# Reshaping a nanobody against a bacterial DUF1257 protein

Our target is a bacterial DUF1257 domain-containing protein, possibly just one domain of it: MSRIVSIQTELRDAEILQECLEKLDCQVLYQKEGIRMPRARKPVQFLIHASGGTCGFRLTPEGRYEFVTDDMLLSRQQEFLQRLTQQYAYRKILKDAKAAGYHVVQEEVRGDRTIKLVVRKW

Our starting binder is a nanobody of 121 residues: QVQLVESGGGLVQAGDSLRLSCAASGLTFISYVMGWFRQAPGREREFVASINSNDGEMYGTDSVKGRFAISRDNAKNTMYLQMNSLKPEDTAVYYCAAISQTGKLLTPQYWGQGTQVTVSS

The two are predicted to dock like this:
């Protein structure tokens, strides 16, 4: 029968993750202190009610989020996780560029789902 | 000053019904998603149900689906939780929350002090 599994991710920044999740068409509940996820032994900071079922993100002691879901639902949520990871990487690049004094002058989403950004410092 | 005051908790028998109320003041009630959370002894706080202001869309955890119904009266700045077919596992302190929404992200901002619900077998 199904089990709750945790998949390690490279997602670290809660604010960027919140921005990414705000753009999705599923309901997300955020609580820094954590919210109980059914059948999970540890709370999650982001509880997500997606069409494929309930999932979440739990902050680990190492500072990375784990994706928490039922193992029977993971394949159905693969596109969701891929899109989220792409959006996170894009926003992380923008945040880092702005902190270094750059601003975006060109943005393009290519057919292989990579994002081209041209930035310059002024 | 924002205040959320829950009422309606108590001791009941399994199978009974109970109606919780949450009276809100000091905020623009229609601007918030309103929600119920609960915390049983020795467990983390659990989401129970929430209700949007604009269309009354509701979300609820699976364990209460079909048994609990959430509603709100925007004219009275009050939210309700109708709890039917209560089970001992529903025993918890129930908290009202005023939840800000940005897109699809819900972030509880204000909490009540809680009301105890105890369901004996």
């Amino acid at each position: 029968m199904s089990r709750i599994v945790s998949i390690q991710t490279e997602l670290r920044d809660a604010e960027i993750l919140q921005e990414c999740l705000e753009k999705l068409d599923c309901q997300v509940l955020y609580q820094k202190e954590g919210i109980r996820m059914p059948r999970a032994r540890k709370p999650v900071q982001f509880l997500i009610h997606a069409s494929g079922g309930t999932c979440g993100f739990r902050l680990t002691p190492e500072g990375r989020y784990e994706f928490v879901t039922d193992d029977m639902l993971l394949s159905r949520q693969q596109e969701f996780l891929q899109r989220l990871t792409q959006q996170y990487a894009y926003r992380k690049i923008l945040k880092d560029a702005k902190a270094a004094g750059y601003h975006v002058v060109q943005e393009e989403v290519r057919g292989d789902r990579t994002i081209k950004l041209v930035v310059r410092k002024w | 000053q924002v205040q959320l005051v829950e009422s309606g908790g108590g001791l009941v028998q399994a199978g009974d019904s109970l109606r919780l109320s949450c009276a809100a003041s000091g905020l623009t009630f229609i601007s918030y998603v309103m929600g119920w959370f609960r915390q049983a002894p020795g467990r983390e706080r659990e989401f129970v149900a929430s209700i949007n202001s604009n269309d009354g869309e509701m979300y609820g955890t699976d364990s209460v689906k079909g048994r609990f119904a959430i509603s709100r009266d925007n004219a009275k700045n009050t939210m309700y939780l109708q709890m039917n077919s209560l089970k001992p596992e529903d025993t918890a302190v129930y908290y009202c929350a005023a939840i800000s929404q940005t897109g699809k992200l819900l972030t509880p901002q204000y909490w009540g002090q809680g009301t105890q619900v105890t369901v004996s077998s």

The site on the target takes in helix residues Q18, E19 and E22, a loop from L24 to Q27, and a strand from V28 to Q31. Loop residues I35, R36 and P43 and strand residue H49 complete it.

The nanobody, numbered sequentially along its chain, reaches this surface with CDR3, where the backbone of K104 and L106 hydrogen-bonds to the target's strand. Its framework meets the target's L29, R36 and P43, and Y59 in CDR2 rests against the target's Q27.

Every structure and outcome here comes from a computational model, so treat each as plausible but untested. All mutations are in the nanobody, and each trial is compared with the working design, the best one so far.

## Trial 1: G103F

We begin with G103F, and predicted affinity is lower. This CDR3 glycine only grazes the target's E22, and with phenylalanine there the model cannot place the nanobody reliably. The loop may need glycine's flexibility, or may lack room for a ring.

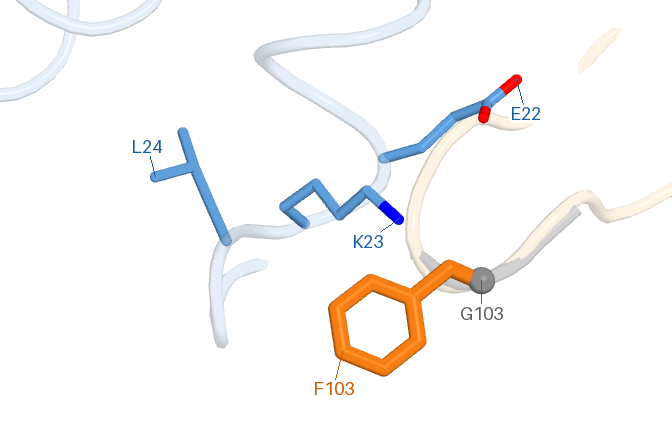
G103F is overlaid on the earlier pose near target E22, K23 and L24, with the old side chain gray, the new one orange and target residues blue. In every panel, a dashed line is a polar contact in that particular model; the text counts only contacts that most of the models share.

## Trial 2: L105S+P108L

With L105S+P108L, the nanobody is predicted to bind more weakly. In CDR3, L105 nestles among the target's Q18, E22, V28 and F46, while P108 leans on its L29. The variant has no dependable pose. Serine gives up nonpolar bulk and leucine removes proline's backbone restraint, so either could be responsible.

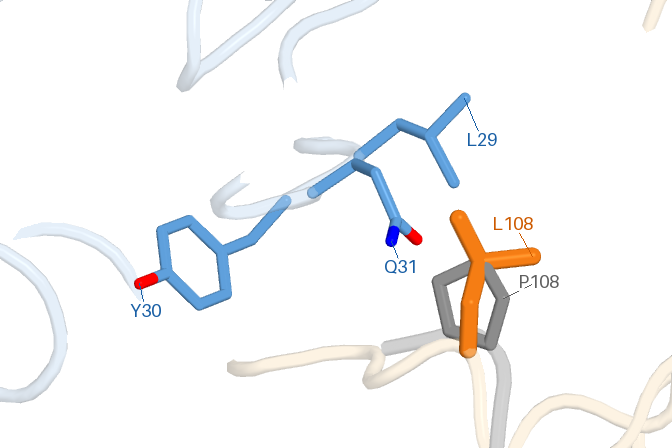
P108L is overlaid on the earlier pose beside target L29, Y30 and Q31.

## Trial 3: L105R

L105R alone is less likely to bind, by the model. You might expect arginine to pair with the target's E22, but no convincing complex emerges. Leucine also touches the target's V28 and F46, which suggests a spot better suited to a compact, greasy side chain than a long, charged one.

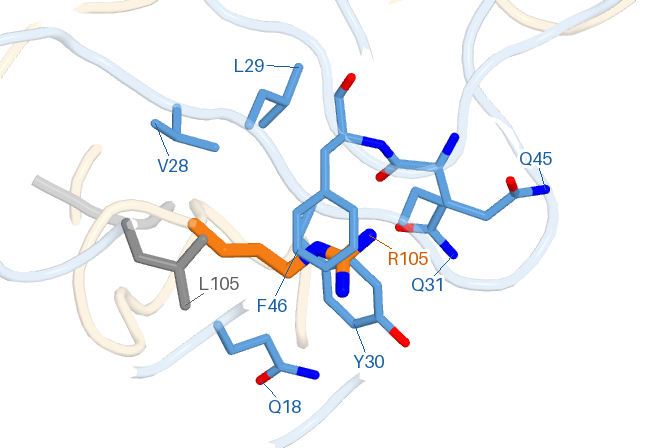
L105R is superimposed on the earlier pose among target Q18, V28, Y30 and F46.

## Trial 4: L105K+L106M

For L105K+L106M, predicted binding is weaker. L106 lies against the target's Q27 and L29 and makes backbone hydrogen bonds to its V28 and Y30. After the change, the binding geometry is uncertain. A charge at 105 is again a suspect, though we cannot separate it from the methionine.

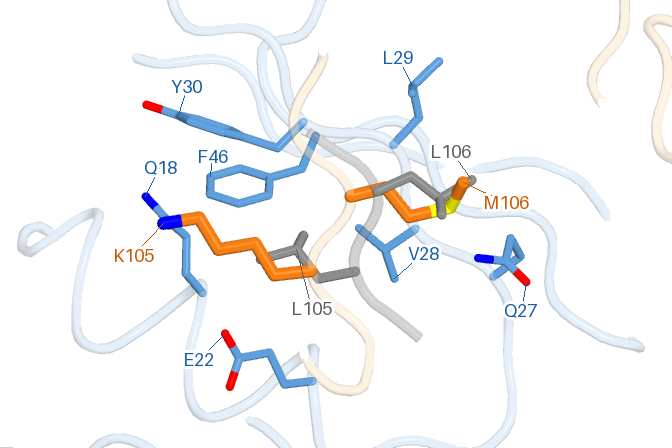
L105K+L106M is overlaid on the earlier pose near target Q18, E22 and the stretch from Q27 to Y30.

## Trial 5: L106I+T107I

Next comes L106I+T107I, and predicted affinity is higher. I106 keeps leucine's contacts and backbone hydrogen bonds. Next door, threonine only brushed the target's Y30, whereas I107 settles against it. In the framework, F37 gains contact with the target's I35, and E46 loses its packing against the target's R36.

Isoleucine favors an extended backbone and offers an aromatic ring more nonpolar surface than threonine does. Either effect could help, and both mutations enter the working design.

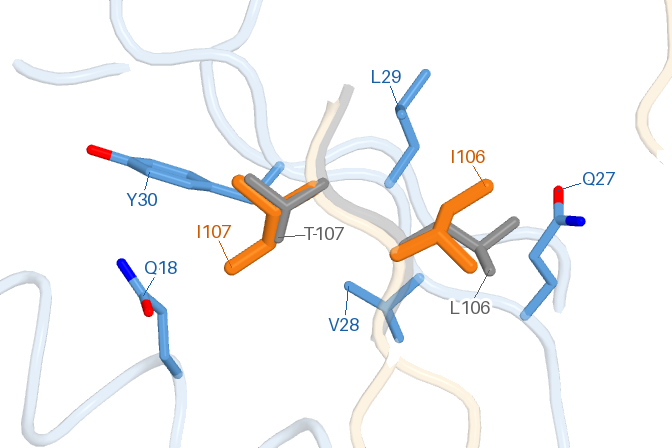
L106I+T107I is shown with target Q18 and residues Q27 to Y30.

## Trial 6: T102R+K104G

T102R+K104G makes predicted binding much weaker. In the working design, CDR3 residue T102 touches the target's E22. K104 lies along the target's L24, D25 and C26, with a backbone hydrogen bond to its V28. The model finds no trustworthy arrangement for the variant, and this trial cannot tell us which mutation matters.

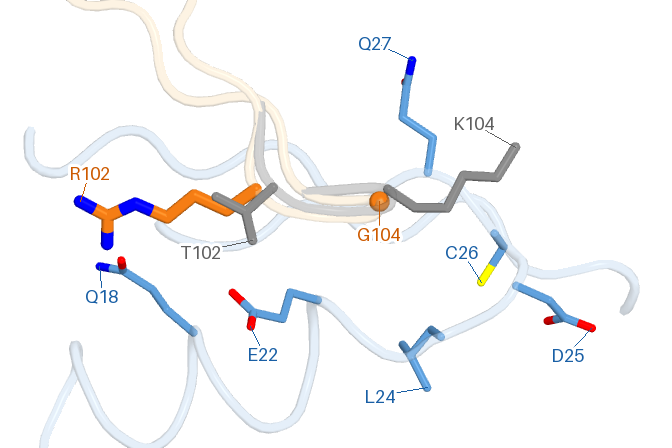
T102R+K104G is overlaid on the earlier pose near target Q18, E22 and L24 to Q27.

## Trial 7: K104G

With K104G by itself, predicted affinity is also far lower. The pose is again unreliable, so removing this lysine is enough to do the damage. Glycine can still form backbone hydrogen bonds, but it has no side chain to lay along the target's loop, and its flexibility may loosen the pairing with the strand.

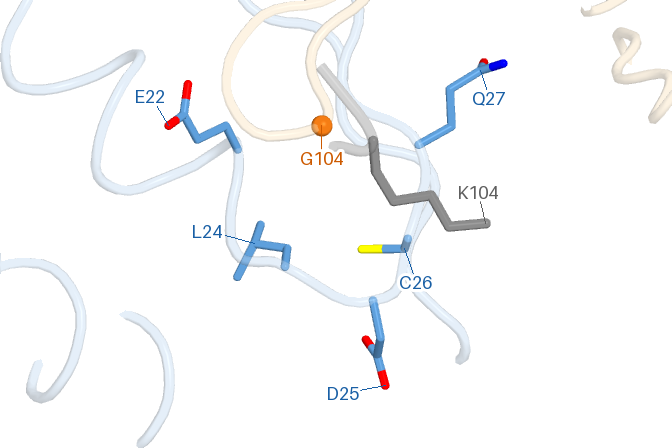
K104G is superimposed on the earlier pose beside target E22 and L24 to Q27.

## Trial 8: S31D

Moving to CDR1, S31D is much less likely to bind, by the model. S31 has no lasting contact with the target, yet the aspartate variant cannot be docked with confidence. The contacts do not explain this result.

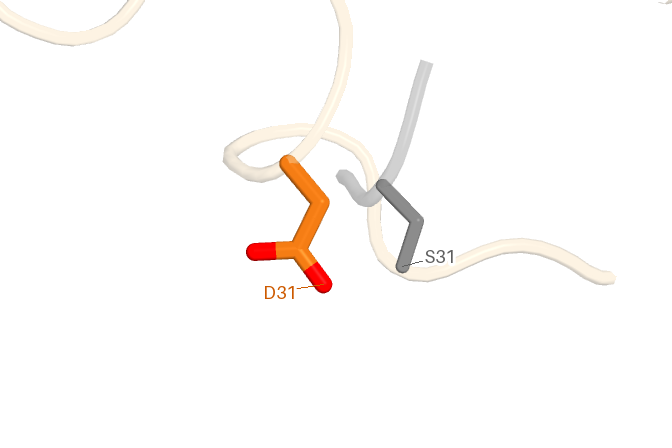
S31D is shown with no target residue near enough to draw.

## Trial 9: L105R

We return to L105R, now alongside the two isoleucines, and it is predicted to bind far more weakly. Leucine here sits against the target's Q18, E22 and V28, while arginine again leaves the complex unresolved. Seeing this in both backgrounds strengthens the case for a nonpolar residue at 105.

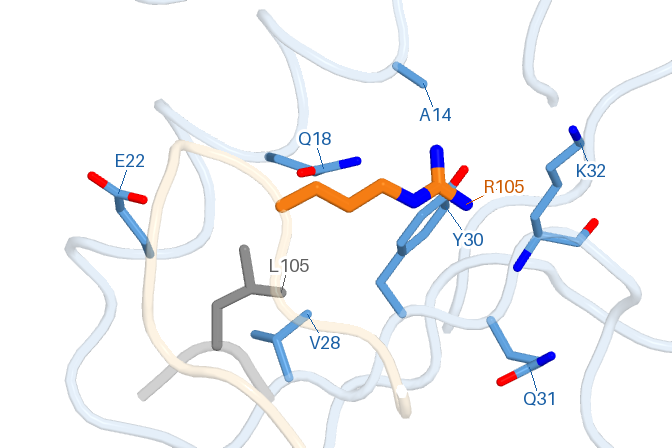
L105R is overlaid on the earlier pose near target Q18, E22, V28 and Y30.

## Trial 10: D55G+K104G

Under D55G+K104G, predicted affinity is much lower. D55, in CDR2, makes no consistent contact with the target, and K104 is the residue lining the target's loop. No reliable pose results. K104G did that alone, so we learn little about position 55.

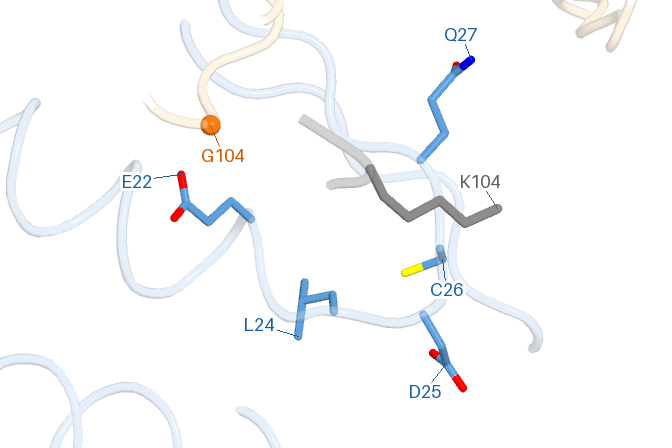
K104G is overlaid on the earlier pose by target E22 and L24 to Q27.

## Trial 11: K104Q+P108A

K104Q+P108A gives far weaker predicted binding. The model cannot settle on a placement. Glutamine keeps some of lysine's length but drops its positive charge near the target's acidic D25, while alanine replaces the rigid ring that met the target's L29. Either loss could matter.

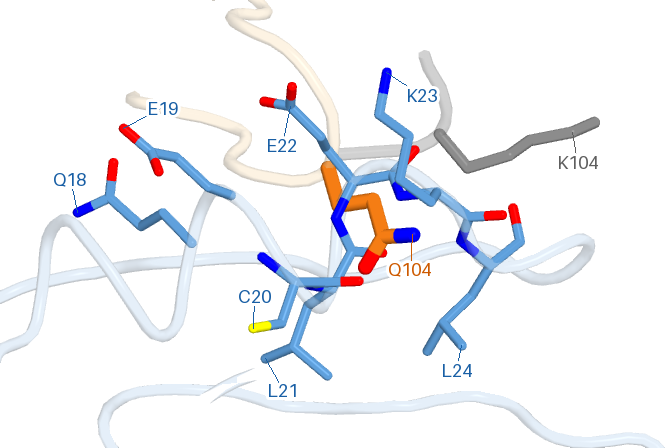
K104Q is superimposed on the earlier pose alongside target residues Q18 to L24.

## Trial 12: T102R

With T102R on its own, the nanobody is predicted to bind much more tightly. Threonine simply touched the target's E22. Arginine keeps that contact, adds a salt bridge to the same glutamate, and hydrogen-bonds to the target's Q18.

Those target residues are about one helical turn apart, so a long side chain with a charged, hydrogen-donating tip seems well suited to reach both. This also points to K104G as the problem in trial 6. T102R joins the working design.

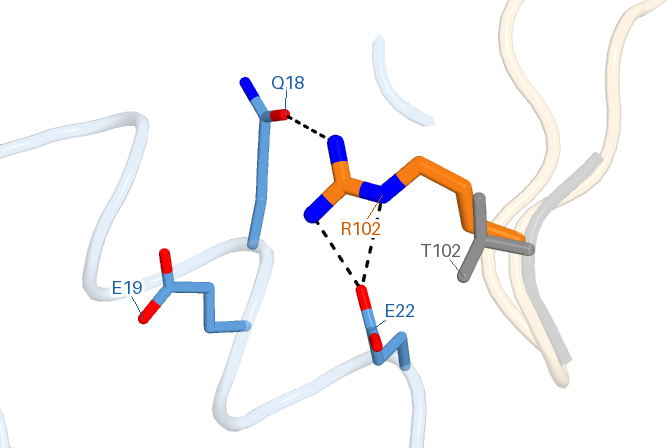
T102R is shown with target Q18, E19 and E22.

## Trial 13: Y59F+I106E

For Y59F+I106E, predicted affinity is far lower. This time we have a pose to inspect. F59 keeps tyrosine's contact with the target's Q27 and also reaches its H49. E106 preserves the backbone pairing and gains a hydrogen bond to the target's Q27, but loses contact with its L29.

Elsewhere, L105 picks up the target's F46, while R45 and K104 lose touch with the target's I35 and D25, respectively. Trading nonpolar contact for a partly buried charge is a plausible cost, although Y59F may contribute. Notice that an extra hydrogen bond does not guarantee a gain.

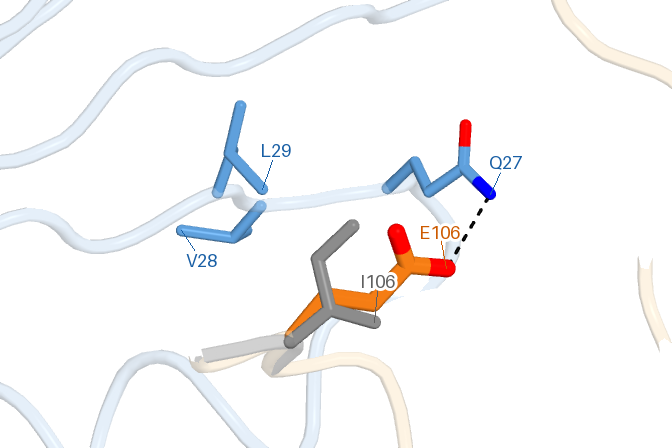
I106E is shown beside target Q27, V28 and L29.

## Trial 14: S50E+L105K

By the model, S50E+L105K is far less likely to bind. S50 in CDR2 hydrogen-bonds to the target's Q27, and L105 covers its Q18, E22 and V28. With both replaced, the pose is in doubt. Glutamate may be too large for serine's place, and lysine repeats the charge problem suspected at 105, but neither is isolated.

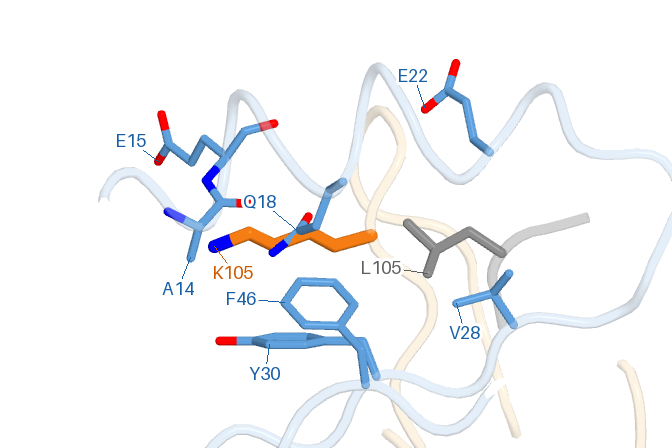
L105K is overlaid on the earlier pose near target Q18, E22, V28 and F46.

## Trial 15: R102P

R102P leaves predicted binding much weaker. Proline can make neither arginine's salt bridge to the target's E22 nor its hydrogen bond to Q18, and no credible pose remains. Threonine supported a pose without those bonds, so proline may also distort the loop.

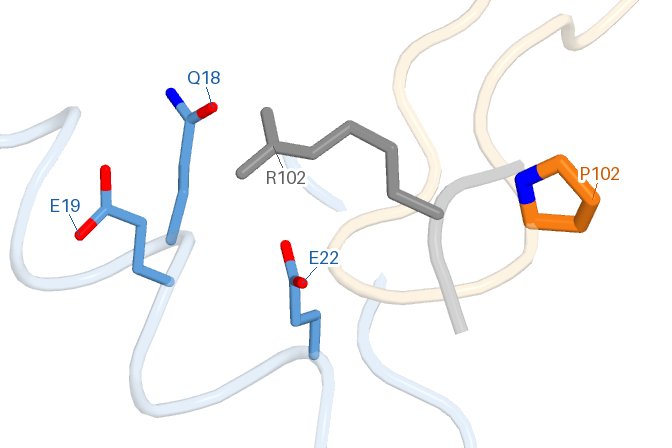
R102P is superimposed on the earlier pose by target Q18, E19 and E22.

## Trial 16: R102T+I106L

Restoring two original residues with R102T+I106L makes predicted affinity much lower. T102 still touches the target's E22, but the salt bridge and the hydrogen bond to Q18 disappear. L106 makes the same contacts as isoleucine, while framework R45 loses contact with the target's I35. Given trial 12, losing arginine probably explains much of the drop, and the role of 106 stays open.

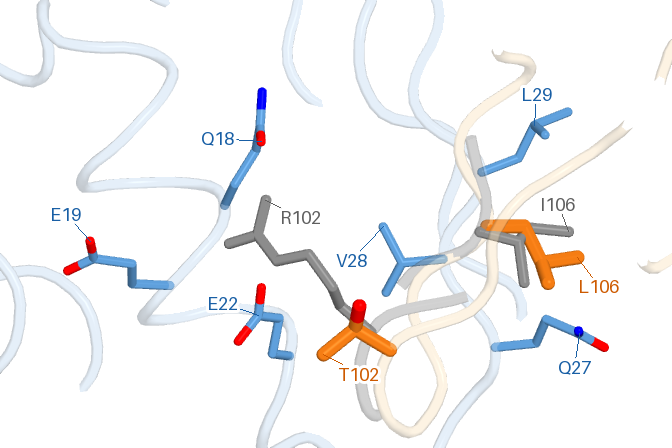
R102T+I106L is shown with target Q18, E19, E22 and Q27 to L29.

## Trial 17: E57T

With E57T, predicted affinity is essentially unchanged. Neither glutamate nor threonine at this CDR2 position holds a contact with the target, which fits the outcome. The working design keeps E57.

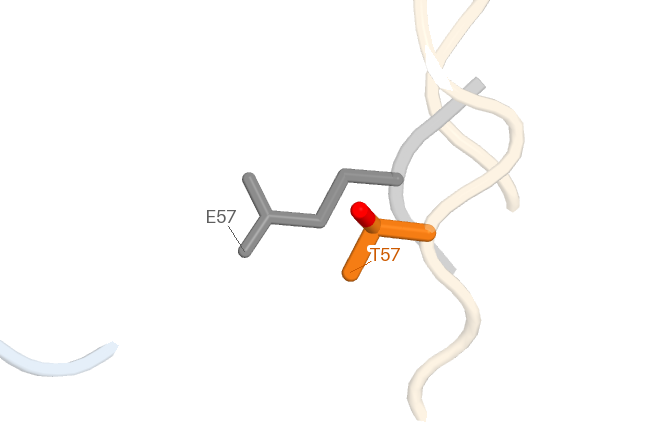
E57T is shown without target residues, as none lies close enough.

## The resulting design

The best design overall comes from trial 12 and carries T102R+L106I+T107I. It is predicted to bind much more tightly than the starting nanobody, and the model is confident about its interface.

Here is its sequence: QVQLVESGGGLVQAGDSLRLSCAASGLTFISYVMGWFRQAPGREREFVASINSNDGEMYGTDSVKGRFAISRDNAKNTMYLQMNSLKPEDTAVYYCAAISQRGKLIIPQYWGQGTQVTVSS

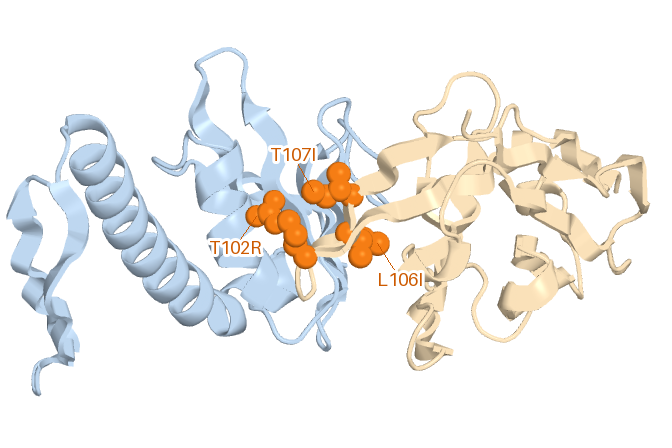
The whole final complex shows the target in pale blue and the nanobody in pale orange, with T102R+L106I+T107I as orange spheres.

## What this target wants

The predictions favor a CDR3 that pairs its backbone with the target's V28 and Y30, through binder positions 104 and 106, and matches its side chains to the surface on either side. Arginine at 102 is the clearest gain, reaching Q18 and E22 on the target's helix. Lysine is favored at 104, along the target's L24 to C26, and leucine at 105, against its V28.

Along the target's strand, the model prefers nonpolar residues. Isoleucines at 106 and 107 meet the target's L29 and Y30, though their benefit appears only as a pair. The binder's P108, F37 and F47 also gather around the target's L29, while S50 and Y59 engage its Q27. These supporting residues are sensible to keep, but none is tested alone.

The predictions argue against phenylalanine at 103, glycine at 104, arginine at 105, proline at 102 and, for unexplained reasons, aspartate at 31. Serine or lysine at 105 and glutamate at 50 or 106 are suspect too, on evidence from paired mutations only. Overall, the model favors positive charge that can reach the target's E22 from position 102, with nonpolar side chains from 105 to 108 over the neighboring strand.